Fitting a minibinder to a nuclear transport factor 2 family protein

How do you cover a surface rich in aromatic and aliphatic side chains while also satisfying the acids, amides and backbone groups scattered among them? That is the problem posed by this site on a nuclear transport factor 2 family protein from Gammaproteobacteria.

Target sequence: MIKTRLFVILCIFNIFTSNSASALEKLTEATINKINDDLAHATSNCDFDQSTKYYYEQTKFFNYSIVDNVNTVQEQDYSEAISDFKAAMELCYISLAKDVPVSEAINISSSGQDATFIYEAFHYLKSTDGRFFESHNKGKTLFRLINGEVKIIETHYTGISFQELEKLP

Starting binder, 69 residues: SSFFFPPPFYLLFIKINKEQRKLLIKLILLRKNAKSPEEKEEFEKFAEYIKEKAKDSPTLKQLVELVKS

All structures and binding effects here come from computation, not measurement. Each step makes replacements in the working design, meaning the best one so far. Residues belong to the binder unless labelled as the target's.

Step 1. F13->R and L66->F alter two helices. F13 rests on target D84 and A88, while L66 sits against target I94, F133 and F162. Per the model, the pair probably impairs recognition severely. No reliable pose emerges, so neither the added charge nor the added bulk can be singled out.

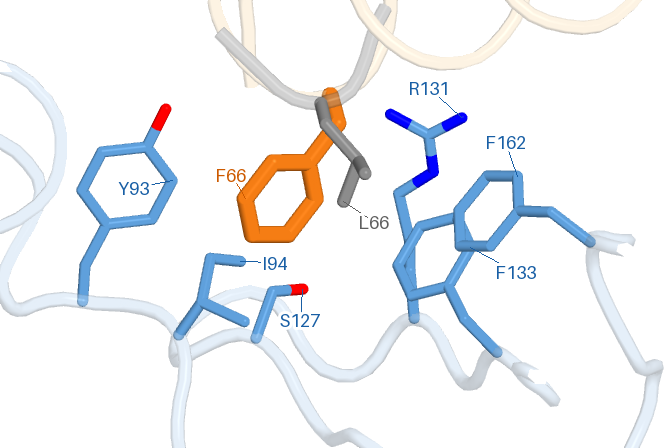
L66->F overlaid on the earlier pose near target I94, F133 and F162, with the old side chain gray, the new one orange and target residues blue. The close-ups each come from a single predicted structure, whose polar contacts are dashed; the text follows the consensus of the predictions, so the two can differ.

Step 2. Y10->M, L12->V, I16->W and R31->L come together. Y10 hydrogen bonds to target N63 and Q76, L12 touches target F162, I16's backbone bonds to target Q74, and R31 bonds to target Y93. This form is predicted to perform far worse than the working design. Its placement is uncertain, but losing two hydrogen-bonding side chains may contribute.

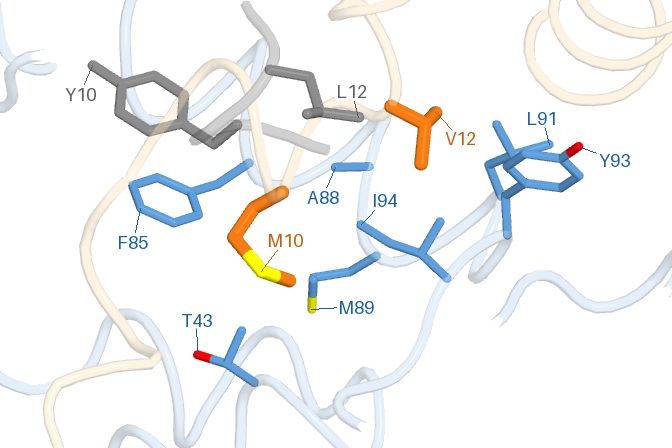
Y10->M and L12->V with target F85, A88, L91 and I94.

Step 3. F3->L and P7->I change the N-terminal loop, where the old residues touch target F117 and F85, respectively. E65->S and L66->Q change helix 4 beside target R131 and F133. Predicted affinity decreases, and there is no dependable structure to explain why.

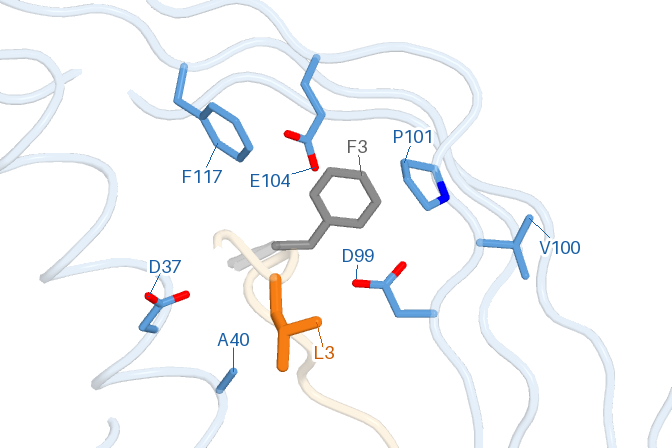
F3->L with target D99, P101 and F117.

Step 4. F9->Y adds a hydroxyl to a helix 1 ring lying against target A88, L91 and I94. The computed consequence for complex formation is a gain, and Y9 is carried forward. The pose shifts, and the ring stays on target L91 while hydrogen bonding to its backbone. Tyrosine likely suits this spot because it serves both the greasy side chain and the polar backbone.

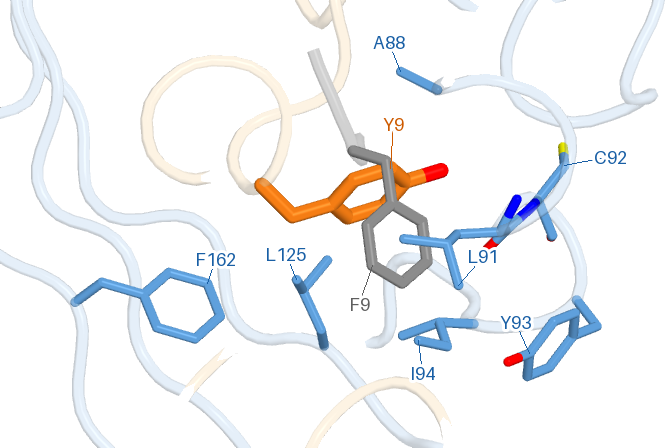
F9->Y with target A88, L91 and I94.

Step 5. R31->A truncates a helix 2 arginine that leans on target Y93 and hydrogen bonds to target T128. Per the model, this probably impairs recognition greatly. No convincing pose remains, suggesting that arginine's reach and polar tip help locate the helix.

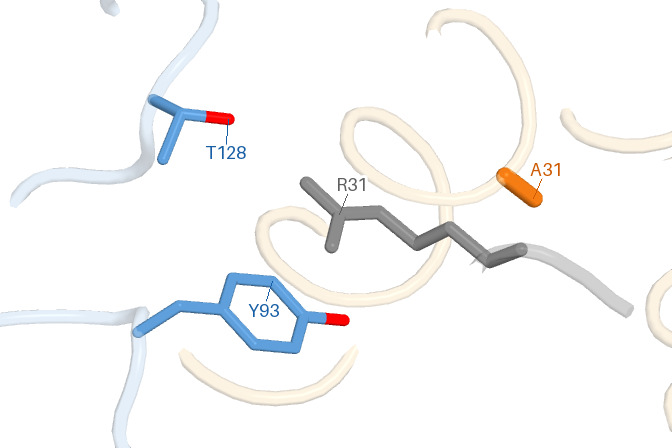
R31->A overlaid on the earlier pose, with target Y93 and T128.

Step 6. The replacements are F4->T, Y10->I, I14->Q and S69->K. F4 touches target L96 and H123, Y10 bonds to target Q76, I14 meets target N63, and S69's backbone bonds to target T128 and D129. The variant is expected to perform far worse than the working design. It cannot be placed reliably, so blaming the two lost rings is only a guess.

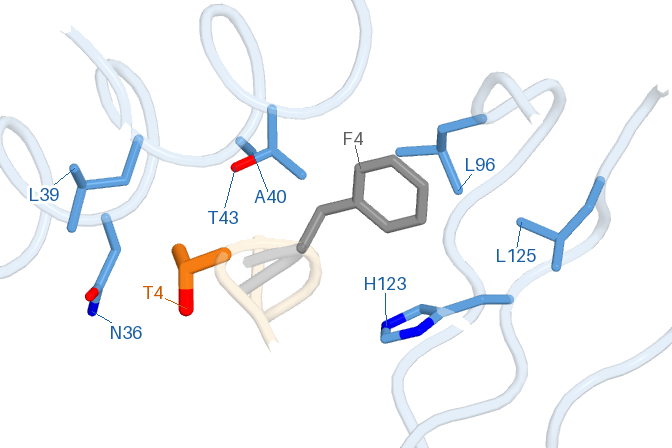
F4->T with target T43, L96, H123 and L125.

Step 7. Y9->S and L11->P alter helix 1, where Y9 engages target L91 and L11 touches target Y157 and T158. Modelled affinity drops sharply. S9 still touches target L91 but lacks the hydrogen bond, and P11 keeps only target Y157. Serine may be too short, and proline may distort the helix.

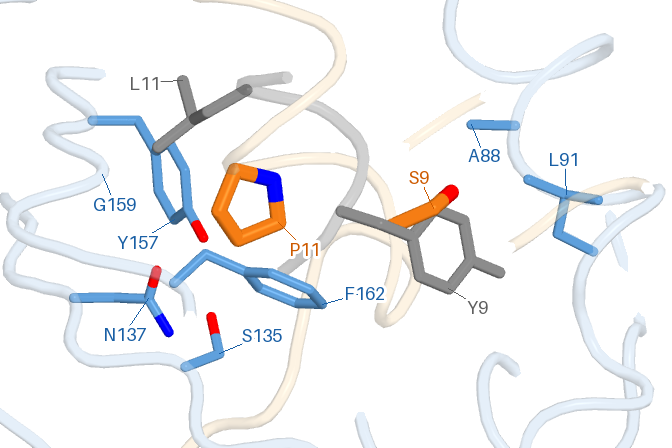
Y9->S and L11->P with target A88, L91 and Y157.

Step 8. F5->V shrinks a loop residue touching target T43, S51, Y55 and F85. The predicted effect on complex formation is about nil, so F5 stays. In a shifted pose, V5 meets target Y119 and F3 picks up target D99, P101 and E104, so the loop seems able to compensate.

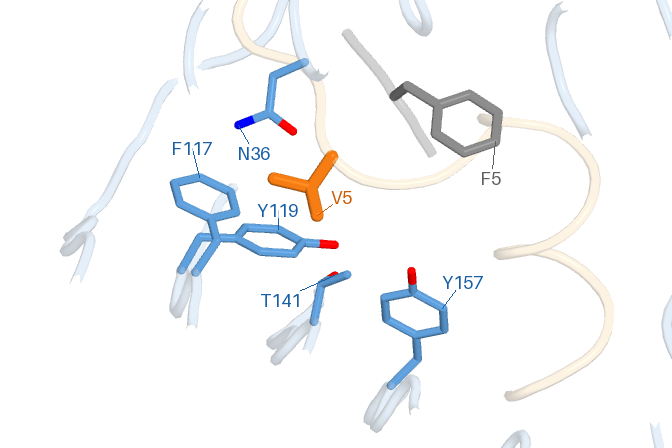
F5->V with target F117, Y119 and Y157, the old binder overlaid on the new pose.

Step 9. F3->Y and K15->Y introduce two tyrosines. F3 contacts target N36, L39, F117 and Y119, while K15, ending helix 1, touches target S65. Per the model, the pair probably enhances recognition, and both are kept. Y3 meets target D99. Y15 lies against target V67, G159 and F162, hydrogen bonding to target S135 and the backbone of target H136 and S161. That fit of ring and hydroxyl could explain the gain, though neither replacement is tested alone.

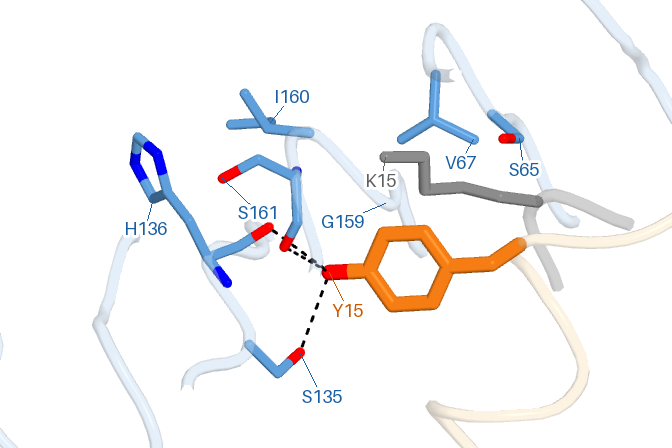
K15->Y with target V67, S135, H136 and S161, the old binder overlaid on the new pose.

Step 10. F4->I, Y15->L, S57->Y and L66->W come next. F4 touches target A40, Y15 holds the network just described, S57 bonds to target D68, and L66 contacts target I94, F133 and F162. This form's computed performance is far below the working design's. L15 keeps some packing but no hydrogen bonds, Y57 only grazes target D68, and W66 loses target F162. The missing polar contacts plausibly matter.

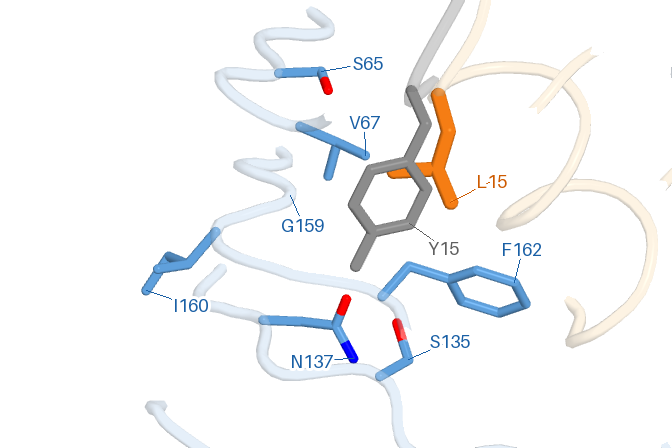
Y15->L with target V67, S135 and F162.

Step 11. F5->L changes a loop residue now on target L39, and L29->Y a helix 2 residue with no lasting target contact. Predicted affinity increases, and both join the working design. L5 meets target D99 and H123, while Y29 reaches target A87. A better loop fit, a wider interface or both could be responsible.

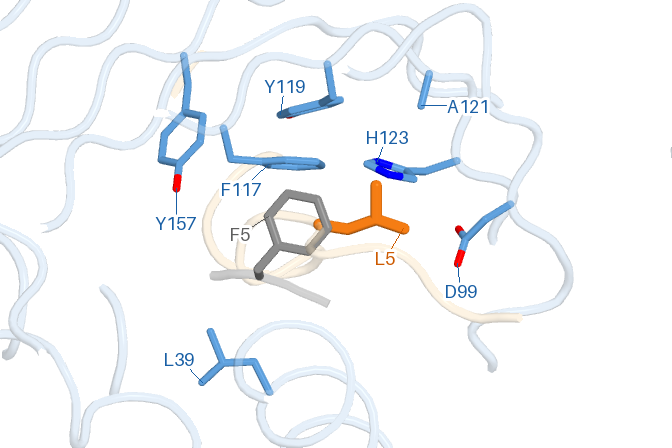
F5->L with target L39, D99 and H123.

Step 12. K51->L removes a helix 3 charge that has no regular partner on the target. For modelled complex formation it makes essentially no difference, and K51 stays. Leucine finds no partner either, presumably because this position lies outside the interface.

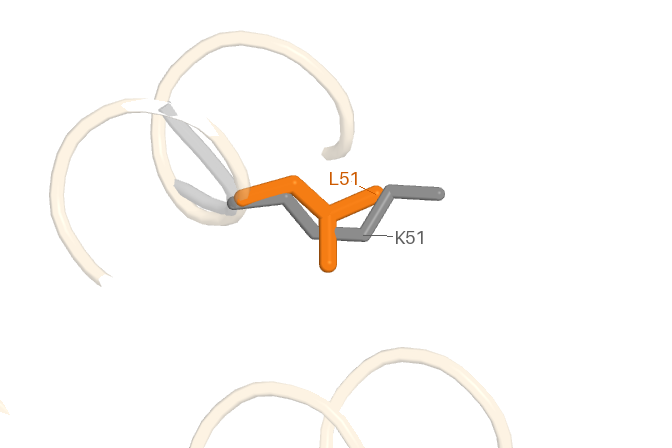
K51->L, with no target residue near enough to draw.

Step 13. F4->N and I28->N put amides where F4 touches target N36, L39 and F117, and I28 touches target E90 and L91. Per the model, recognition probably suffers badly. N4 retains only target F117 and N28 only target L91, consistent with small polar groups covering these patches poorly.

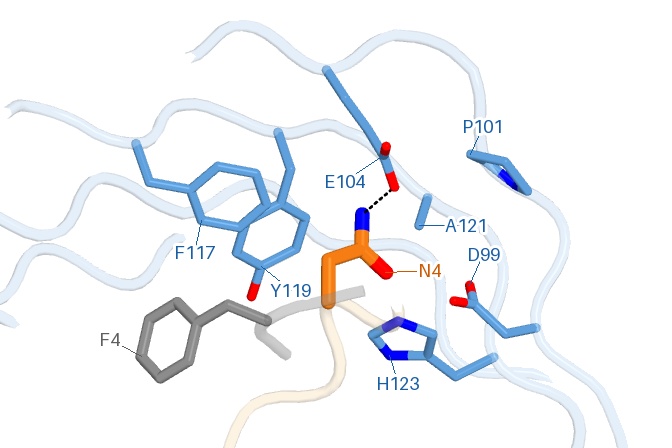
F4->N with target P101, F117 and Y119.

Step 14. L63->W enlarges a helix 4 residue resting on target F162. This form is predicted to perform far worse than the working design. W63 adds target I94, but Y9 loses target L91 and C92. The indole may crowd the neighbouring interface, costing more than its extra contact earns.

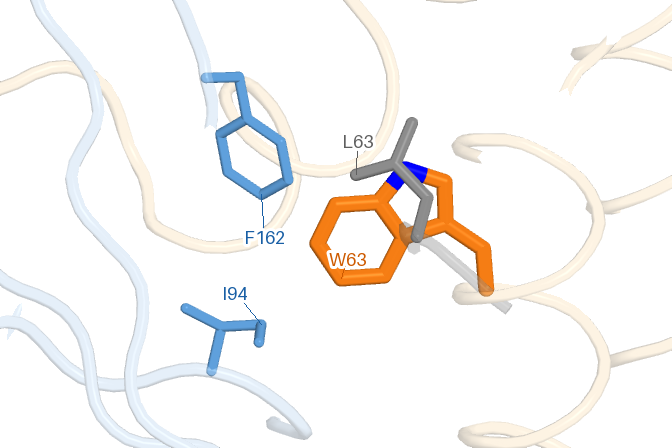
L63->W with target I94 and F162.

Step 15. F13->M and I25->N act on one target helix, where F13 covers target D84, A87 and A88, and I25 touches target A87. Computed affinity falls steeply. Both new residues contact only target D84, N25 through a hydrogen bond, which probably cannot repay the lost packing on the alanines.

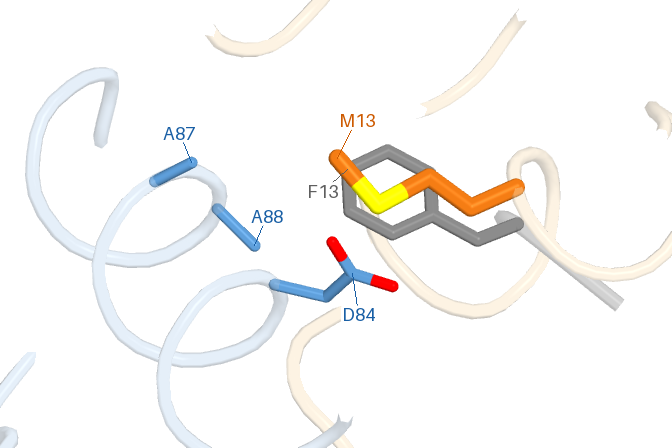
F13->M with target D84, A87 and A88.

Step 16. K18->Y, Y29->F, D56->P and E65->N are combined. K18 and E65 form salt bridges with target E80 and R131, respectively, Y29 touches target A87, and D56 brushes target D68. The predicted result for complex formation is a large loss. There is no trustworthy pose, though removing both salt bridges is a possible cause.

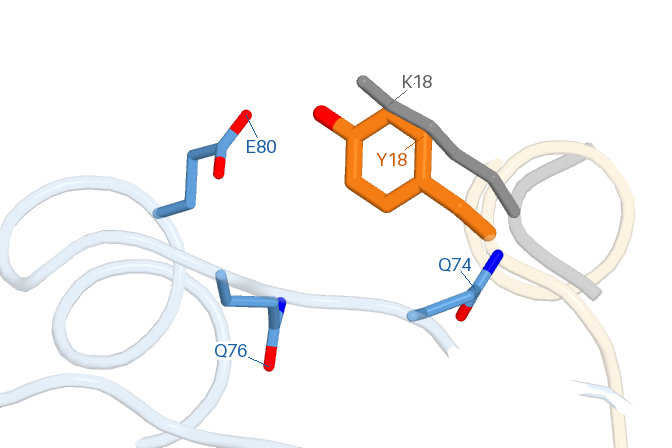
K18->Y with target Q74, Q76 and E80.

Step 17. S2->F, P6->G, R21->K and L30->M span the first loop and helix 2. S2 and L30 lack stable target contacts, P6 touches target Y119 and Y157, and R21 engages target Q74, E80 and D84. Per the model, the set probably enhances recognition, and all four are kept. F2 reaches target A40, K21 retains the bridge to target D84, G6 makes only glancing contact, and M30 stays off the interface. Glycine's flexibility might permit L5's new backbone bond to target Y119, but the credit cannot be divided.

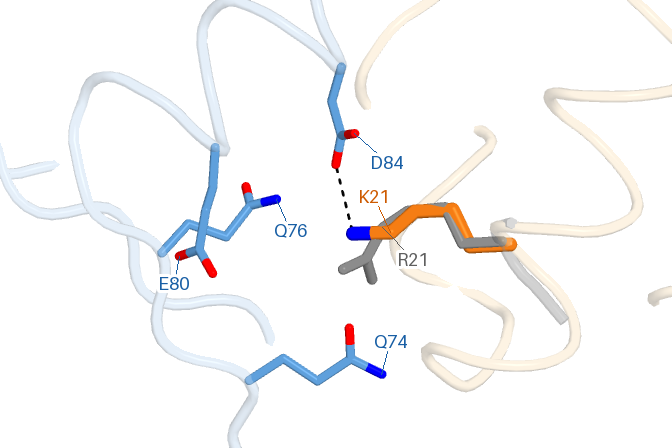
R21->K with target Q74, E80 and D84.

Step 18. P7->Y, Y9->V, I14->L and Y15->H rework helix 1 and the residue before it. P7 and I14 share target Y157, Y9 nestles among target L91, I94 and L96, and Y15 bonds around target S135. This form is expected to perform far worse than the working design. Y7 bonds to target I94's backbone and L14 retains target N63 and Y157, but V9 covers much less. V9 and H15 also lack the tyrosines' bonds to the target backbone, a likely cost.

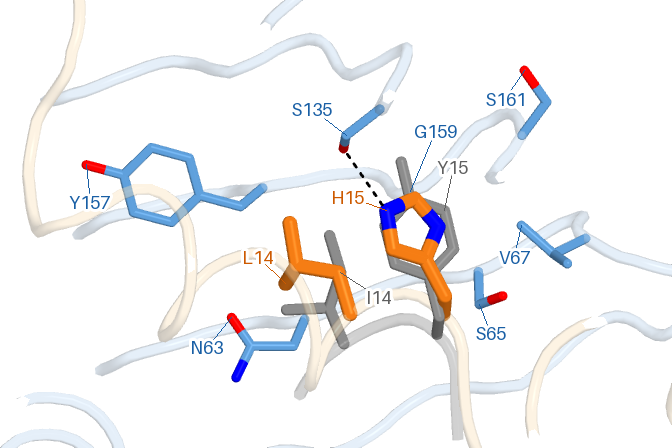
Y15->H and I14->L with target N63, S135, Y157 and S161.

Step 19. R31->V and L66->E replace the arginine bonded to target Y93 and the leucine against target I94, S127 and F133. Predicted affinity decreases greatly, with no credible pose. Losing arginine's reach would fit step 5, and a carboxylate may suit the largely nonpolar patch poorly.

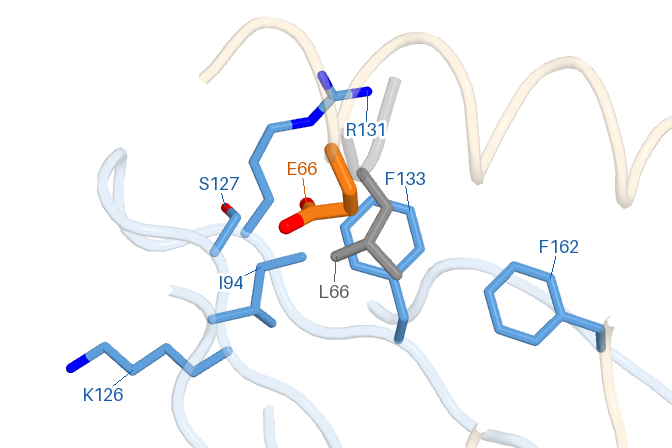
L66->E overlaid on the earlier pose, with target I94, S127 and F133.

The best design overall comes from step 17 and is predicted to be far better than the start, with a confidently modelled interface. It carries S2->F, F3->Y, F5->L, P6->G, F9->Y, K15->Y, R21->K, L29->Y and L30->M.

Final sequence: SFYFLGPPYYLLFIYINKEQKKLLIKLIYMRKNAKSPEEKEEFEKFAEYIKEKAKDSPTLKQLVELVKS

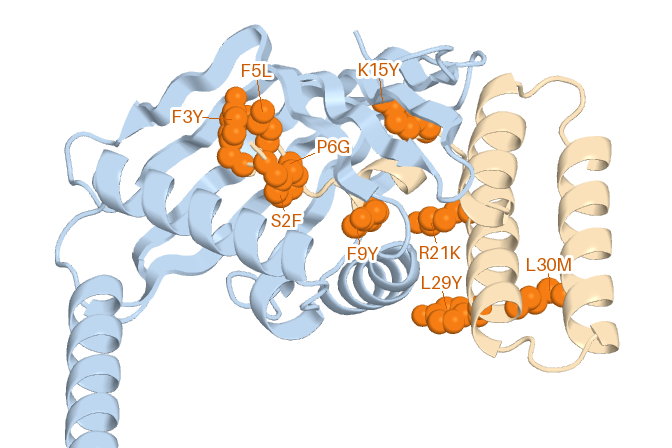
The final complex, with the target pale blue, the binder pale orange and side chains that differ from the start as orange spheres.

So what does this target want? The predictions favor an aromatic helix 1 that combines packing with hydrogen bonds: tyrosine at 9 against target L91 and I94, tyrosine at 15 by target S135 and F162, and Y10 and F13 over target D84 and its neighbours. Around that core, they favor nonpolar residues at 4, 25 and 28, arginine at 31 for target Y93, leucines at 63 and 66, and charged partners for target D84, E90 and R131. The evidence is cleanest at 9, 31 and 63, which are each changed alone, while 5 and 51 look tolerant. The predictions argue against truncating R31 or putting tryptophan at 63 and, more tentatively, against shrinking the helix 1 rings, putting proline at 11, or placing polar side chains on the hydrophobic patches.